Scientist: The target is a nuclear transport factor 2 family protein, or possibly one domain of it. Its sequence is MKTVEAARRWRDTWLRAWPAQDVDALRSLYGEHAVFRSHPFREPRLGPDGAAGYASWAFASEEAPAECRFAEPIVDGDRATCEYWAVVRSGGSEQTIAGVSVIHVDDEGLVAFQRDYWAVEVGRRDPSDDWGR

The starting antibody Fv, numbered sequentially along each chain, is VH: EVQLVESGGGLVQPGGSLRLSCATSGYSYVLYIVHWMRQAPGKGLEWVAGINSYRNKTSYADSVKGRFTISVDKSKNTLYLQMNSLRAEDTAVYYCARMPPSPFFGPTDDSGVWGQGTLVTVSS VL: DIQMTQSPSSLSASVGDRVTITCRASQDIFDDLNWYQQKPGKAPKLLIYYGDILNSGVPSRFSGSGSGTDYTLTISSLQPEDFATYYCQQHDSVPKTFGAGTKVEIK

Where is the site?

Colleague: It spans the target's helix around Trp57, strand residues including Gln95, Trp118 and Val120, and loops carrying Arg42, Glu63 and Gly92. Every structure and binding effect we discuss is computed, not measured.

Scientist: The first trial makes VH p.Pro101His and VL p.Asp31Glu. What happens?

Colleague: The pair is predicted to stabilize the complex greatly and becomes the running best. VH Pro101 has no stable contact, whereas histidine hydrogen-bonds to target Trp57, rests against Ala60 and Ser61, and bonds through its backbone to Ser90. VL Glu31 keeps the salt bridge to target Arg42 and reaches the backbone of Glu43, despite their like charges. A ring that both packs and hydrogen-bonds plausibly suits this helix, but either replacement could contribute.

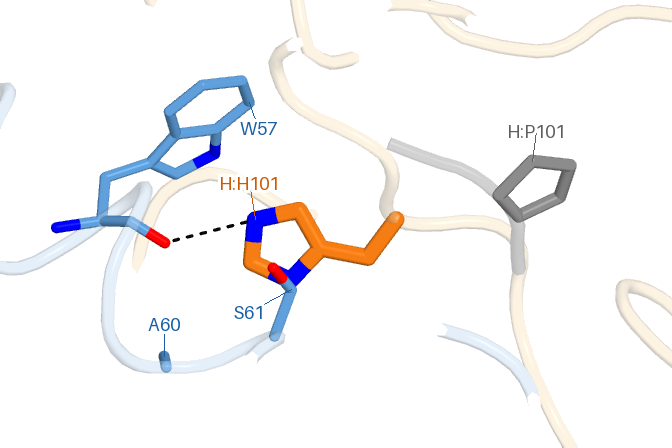
VH p.Pro101His beside target Trp57, Ala60 and Ser61, with the old side chain gray, the new orange and the target blue. Dashes in these pictures mark polar contacts in a single prediction; only those that persist from model to model count as bonds in the text.

Scientist: What about VH p.Tyr54Pro, VH p.Thr108Ala and VL p.Asp32Ser?

Colleague: They are strongly disfavored by the calculation. VH Tyr54 covers target Glu63, Ala64 and Pro65, while proline reaches only Glu63. VH Ala108 loses target Gly91, and VL Ser32 loses the hydrogen bond to target Trp57. Each smaller side chain gives up contact, so the cost may be shared.

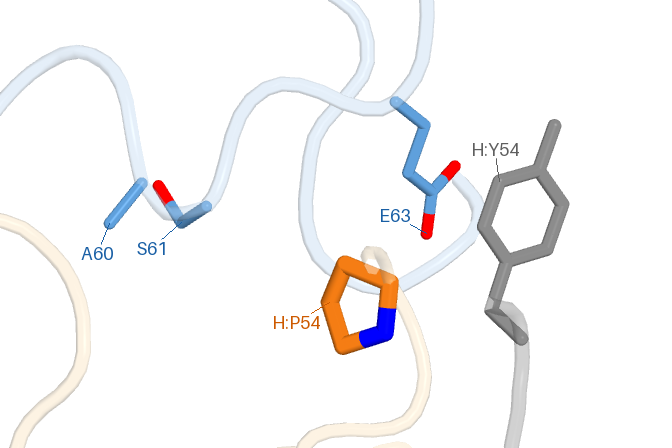
VH p.Tyr54Pro near target Ala60, Ser61 and Glu63, with the old binder overlaid on the new pose.

Scientist: And VH p.Ser102Leu with VH p.Phe105Val?

Colleague: That is computed to be very unfavorable. VH Leu102 gains contact with target Trp57, but VH Val105 only grazes target Val120, where phenylalanine lies against His39 and Trp118. Valine is probably too small to replace that aromatic packing, though leucine may also disturb the loop.

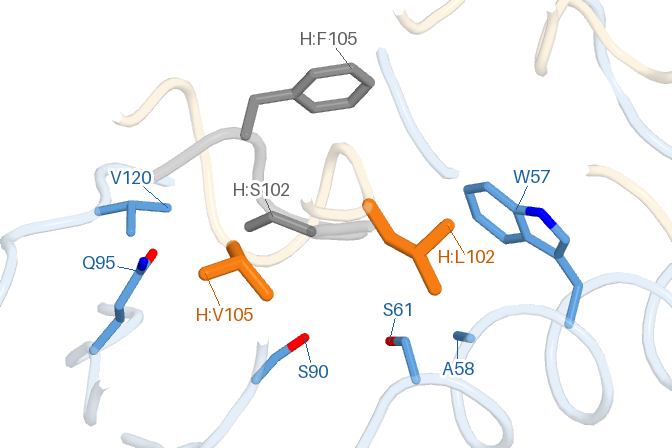
VH p.Ser102Leu and p.Phe105Val near target Trp57, Gln95 and Val120, with the old binder overlaid on the new pose.

Scientist: How do VH p.Ser102Gly, VH p.Asp109Glu and VL p.Asp92Glu fare?

Colleague: They are predicted to destabilize the complex. The pose shifts, VH residue 109 loses its backbone hydrogen bond with target Gly91, and VL residue 92 loses its salt bridge to target Arg45. VH Gly102 only brushes the helix, and its flexibility may loosen CDR-H3.

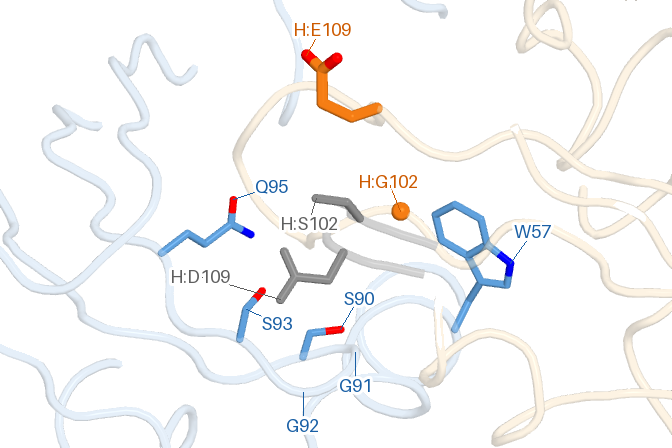
VH p.Ser102Gly and p.Asp109Glu near target Trp57, Gly91 and Gln95.

Scientist: Next come VH p.Phe105Asp and VH p.Asp110Asn.

Colleague: The calculation disfavors them heavily. VH Asp105 gains a hydrogen bond to target His39 and a salt bridge to Arg42, but loses Trp118. VH residue 110 is peripheral either way. I infer that polar bonds do not repay the lost ring and the cost of taking a charge away from water.

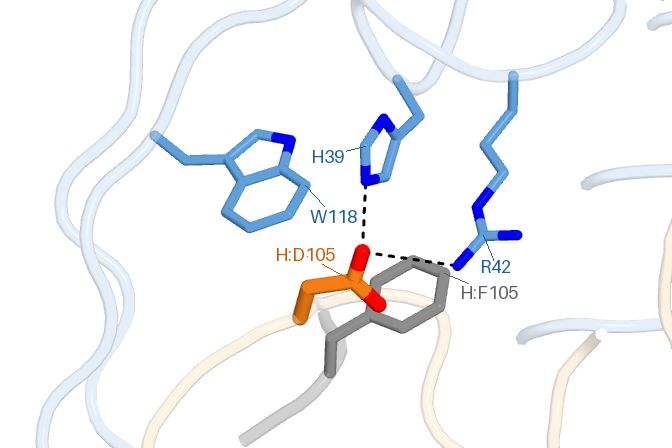
VH p.Phe105Asp with target His39, Arg42 and Trp118.

Scientist: What of VH p.Ile33Val, p.Gly106Val and p.Pro107Ile?

Colleague: This set is computed to be favorable and becomes the running best. VH Val106 nestles against target Gln95 and Val120, which glycine hardly reaches, and takes over the backbone hydrogen bond to Gln95 from VH Pro107. VH Ile107 has no lasting contact, and VH Val33 keeps target Glu63 but loses Ser61. Better hydrophobic coverage of the strands may explain the gain, though no replacement is isolated.

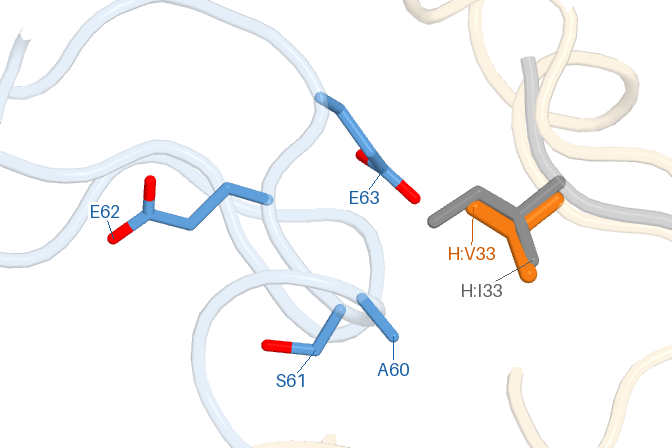
VH p.Ile33Val beside target Ala60, Ser61, Glu62 and Glu63.

Scientist: And VH p.Tyr32Leu with VL p.Asp32Asn?

Colleague: Predicted stability is essentially unchanged, so the running best stays. VH Leu32 touches target Glu63 as tyrosine does. VL Asn32 stays against target Trp57 without the hydrogen bond, while VH His101 gains one to that residue. Preserved packing seems sufficient here.

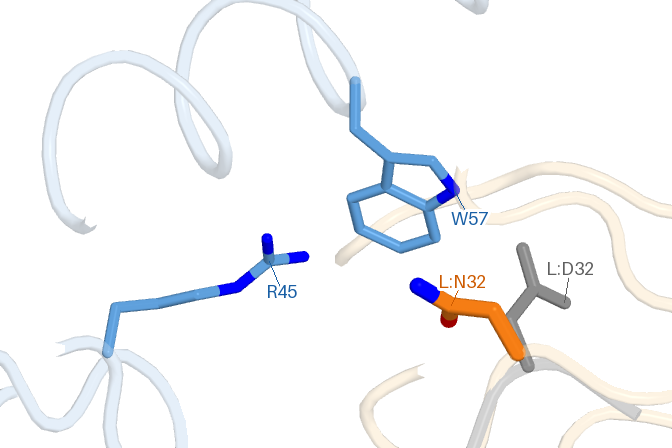
VL p.Asp32Asn with target Arg45 and Trp57.

Scientist: How about VH p.Ser28Thr, VH p.Phe105Gln and VL p.Glu31Tyr?

Colleague: They are predicted to destabilize the complex substantially. VH Gln105 hydrogen-bonds to target His39 but gives up the ring's contacts with Arg42 and Trp118. VL Tyr31 still touches target Arg42 and Glu43 but cannot form the salt bridge. Either loss could matter, while VH residue 28 has no persistent contact before or after.

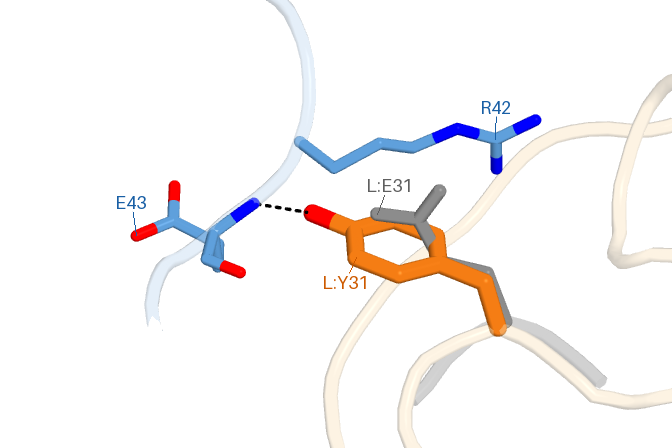
VL p.Glu31Tyr beside target Arg42 and Glu43.

Scientist: What do VH p.Val30Pro, VH p.Val106Ile and VL p.Asp92Glu do?

Colleague: The calculation is about neutral, and none is carried forward. VH residue 30 makes no regular contact in either form, and VH Ile106 reproduces valine's contacts. This time VL Glu92 keeps the salt bridge to target Arg45, so its earlier loss may reflect the shifted pose.

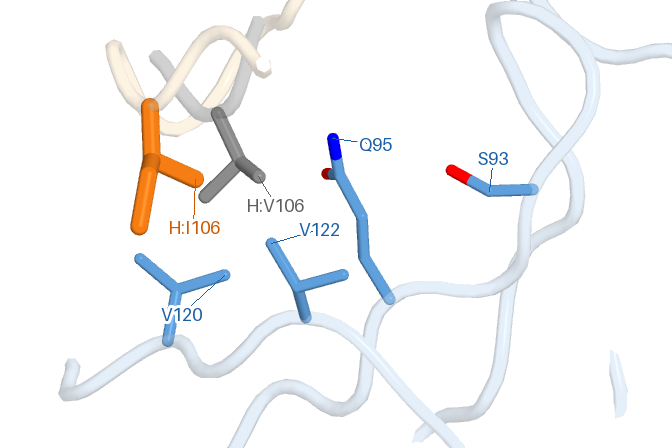
VH p.Val106Ile with target Ser93, Gln95, Val120 and Val122.

Scientist: Then there are VH p.Tyr29Phe, VH p.Arg55Ser and VL p.Asp92Arg.

Colleague: These are computed to be highly unfavorable. The variant cannot be placed reliably, so its contacts are unknown. In the running best, VH Tyr29 touches target Gly92, VH Arg55 hydrogen-bonds to target Gln21, and VL Asp92 pairs with target Arg45. Serine may fall short of Gln21, and the new arginine might repel Arg45.

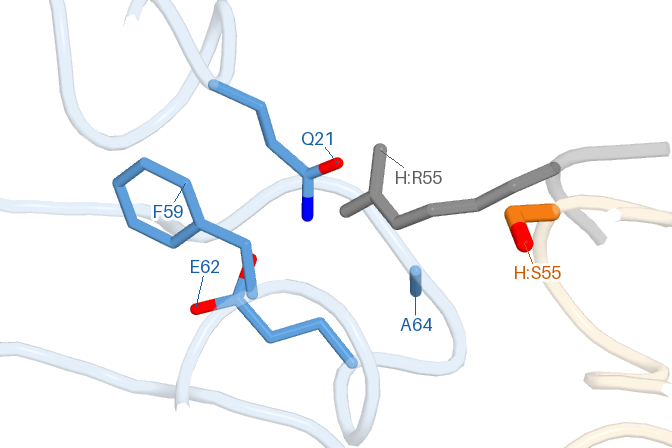
VH p.Arg55Ser near target Gln21, Phe59, Glu62 and Ala64, with the variant overlaid on the earlier pose.

Scientist: And VH p.Ser102Gly with VH p.Val106Ile?

Colleague: The pair is disfavored by the calculation. VH Ser102 hydrogen-bonds to target Gln95, and glycine loses that bond. VH Ile106 extends to target Glu121 and Val122 but drops its own backbone bond to Gln95. Since isoleucine is tolerated in an earlier combination, glycine is the likelier cause, perhaps by loosening the loop.

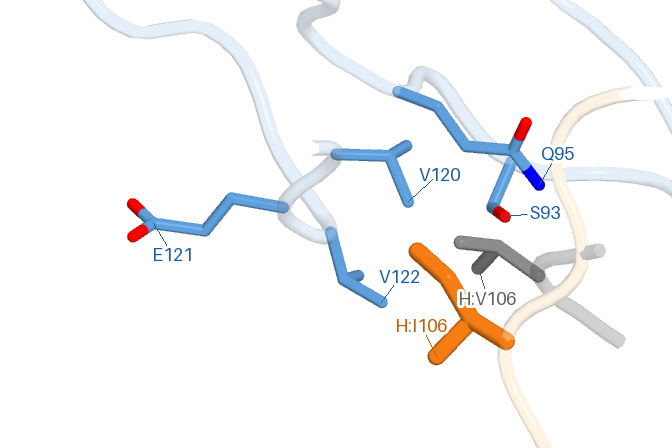
VH p.Val106Ile among target Gln95, Val120, Glu121 and Val122.

Scientist: What about VH p.Tyr32Lys, VH p.Phe104Gly and VL p.Phe30Leu?

Colleague: A large destabilization is predicted. VH Phe104 sits among target Trp18, Ile97, Trp118 and Val120, while glycine makes only a backbone bond to Glu62, and the pose moves. VH Lys32 scarcely reaches target Glu63, and VL Leu30 trades target Glu43 and Arg45 for Asp49. Emptying the hydrophobic pocket probably costs most.

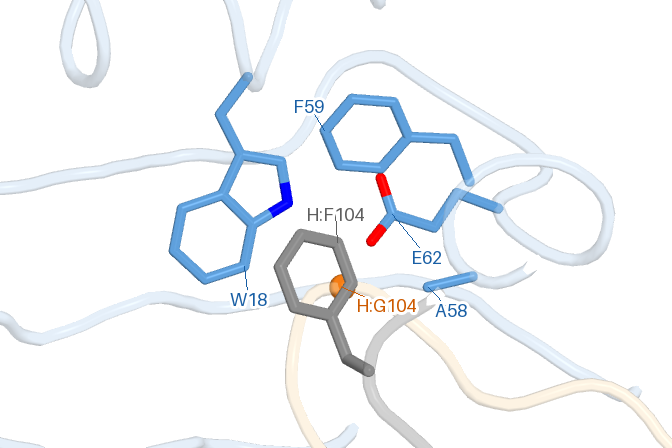
VH p.Phe104Gly near target Trp18, Ala58, Phe59 and Glu62, with the old binder overlaid on the new pose.

Scientist: How do VH p.Arg55Glu, VH p.Pro103Val and VL p.Asp28His come out?

Colleague: They are markedly disfavored by the calculation. VH Val103 leaves target Trp57 and Ala58 for Glu62 and Val88, and VH His101 loses contacts with the helix, suggesting that proline shapes the loop. VH Glu55 loses the hydrogen bond to target Gln21. VL His28 turns a like-charge approach to target Glu43 into a hydrogen bond, but any benefit is outweighed.

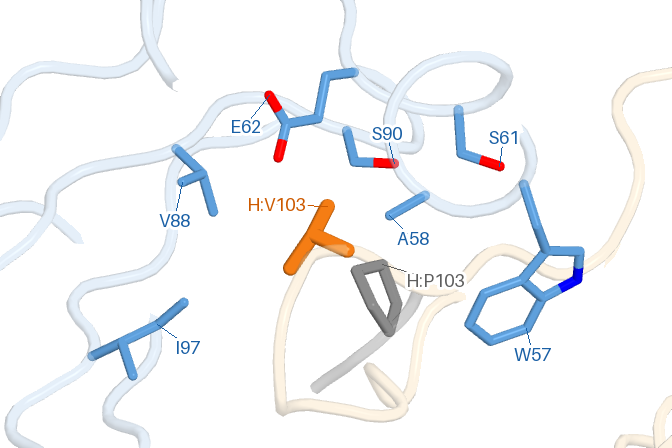
VH p.Pro103Val near target Trp57, Ala58, Glu62 and Val88.

Scientist: And VH p.Tyr32Leu, p.Arg55Leu and p.Phe105Ile?

Colleague: That combination is computed to be strongly unfavorable. VH Leu32 again keeps target Glu63. VH Leu55 touches target Gln21 without hydrogen-bonding, and VH Ile105 retains target His39 but loses Arg42 and Trp118. Those two are the likelier causes, and hydrophobicity alone seems insufficient at either position.

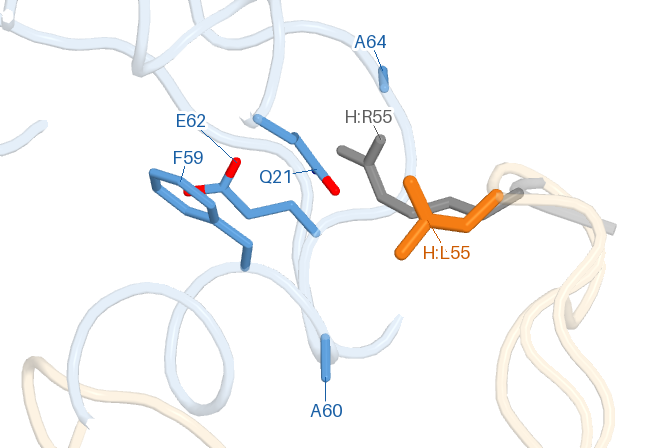
VH p.Arg55Leu near target Gln21, Phe59, Glu62 and Ala64.

Scientist: Which design is best overall?

Colleague: The one from the sixth trial, strongly favored over the start and with a confidently predicted interface. It carries VH p.Ile33Val, p.Pro101His, p.Gly106Val and p.Pro107Ile, plus VL p.Asp31Glu. Its sequence is VH: EVQLVESGGGLVQPGGSLRLSCATSGYSYVLYVVHWMRQAPGKGLEWVAGINSYRNKTSYADSVKGRFTISVDKSKNTLYLQMNSLRAEDTAVYYCARMPHSPFFVITDDSGVWGQGTLVTVSS VL: DIQMTQSPSSLSASVGDRVTITCRASQDIFEDLNWYQQKPGKAPKLLIYYGDILNSGVPSRFSGSGSGTDYTLTISSLQPEDFATYYCQQHDSVPKTFGAGTKVEIK

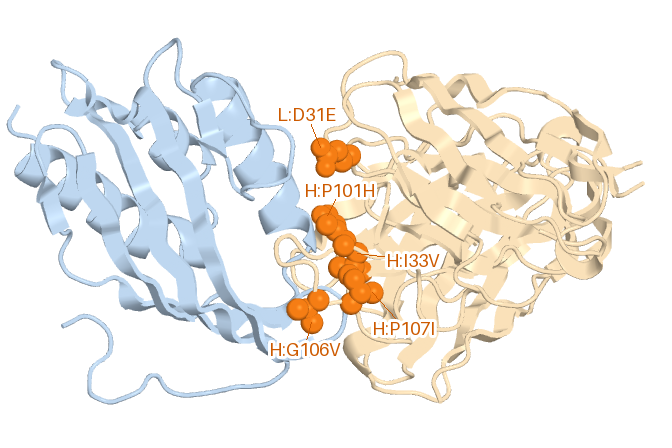
The final complex, with the target pale blue, the binder pale orange and side chains that differ from the start as orange spheres.

Scientist: So what does this target want from a binder?

Colleague: The predictions favor a well-shaped CDR-H3 bridging the helix and strands. That means VH His101 and Pro103 against target Trp57, VH Ser102 bonding to target Gln95, aromatic rings at VH 104 and 105 around target Trp118, and valine or isoleucine at VH 106 against target Val120. At the edges, they favor VH Tyr54 along the target's Glu63 loop, VH Arg55 bonding to target Gln21, and acidic side chains at VL 31 and 92 facing target Arg42 and Arg45.

Because replacements come in groups, individual roles remain inferences. Still, the predictions argue against glycine at VH 102 or 104, nonaromatic residues at VH 105, removing VH Arg55, and positive charge opposite target Arg45.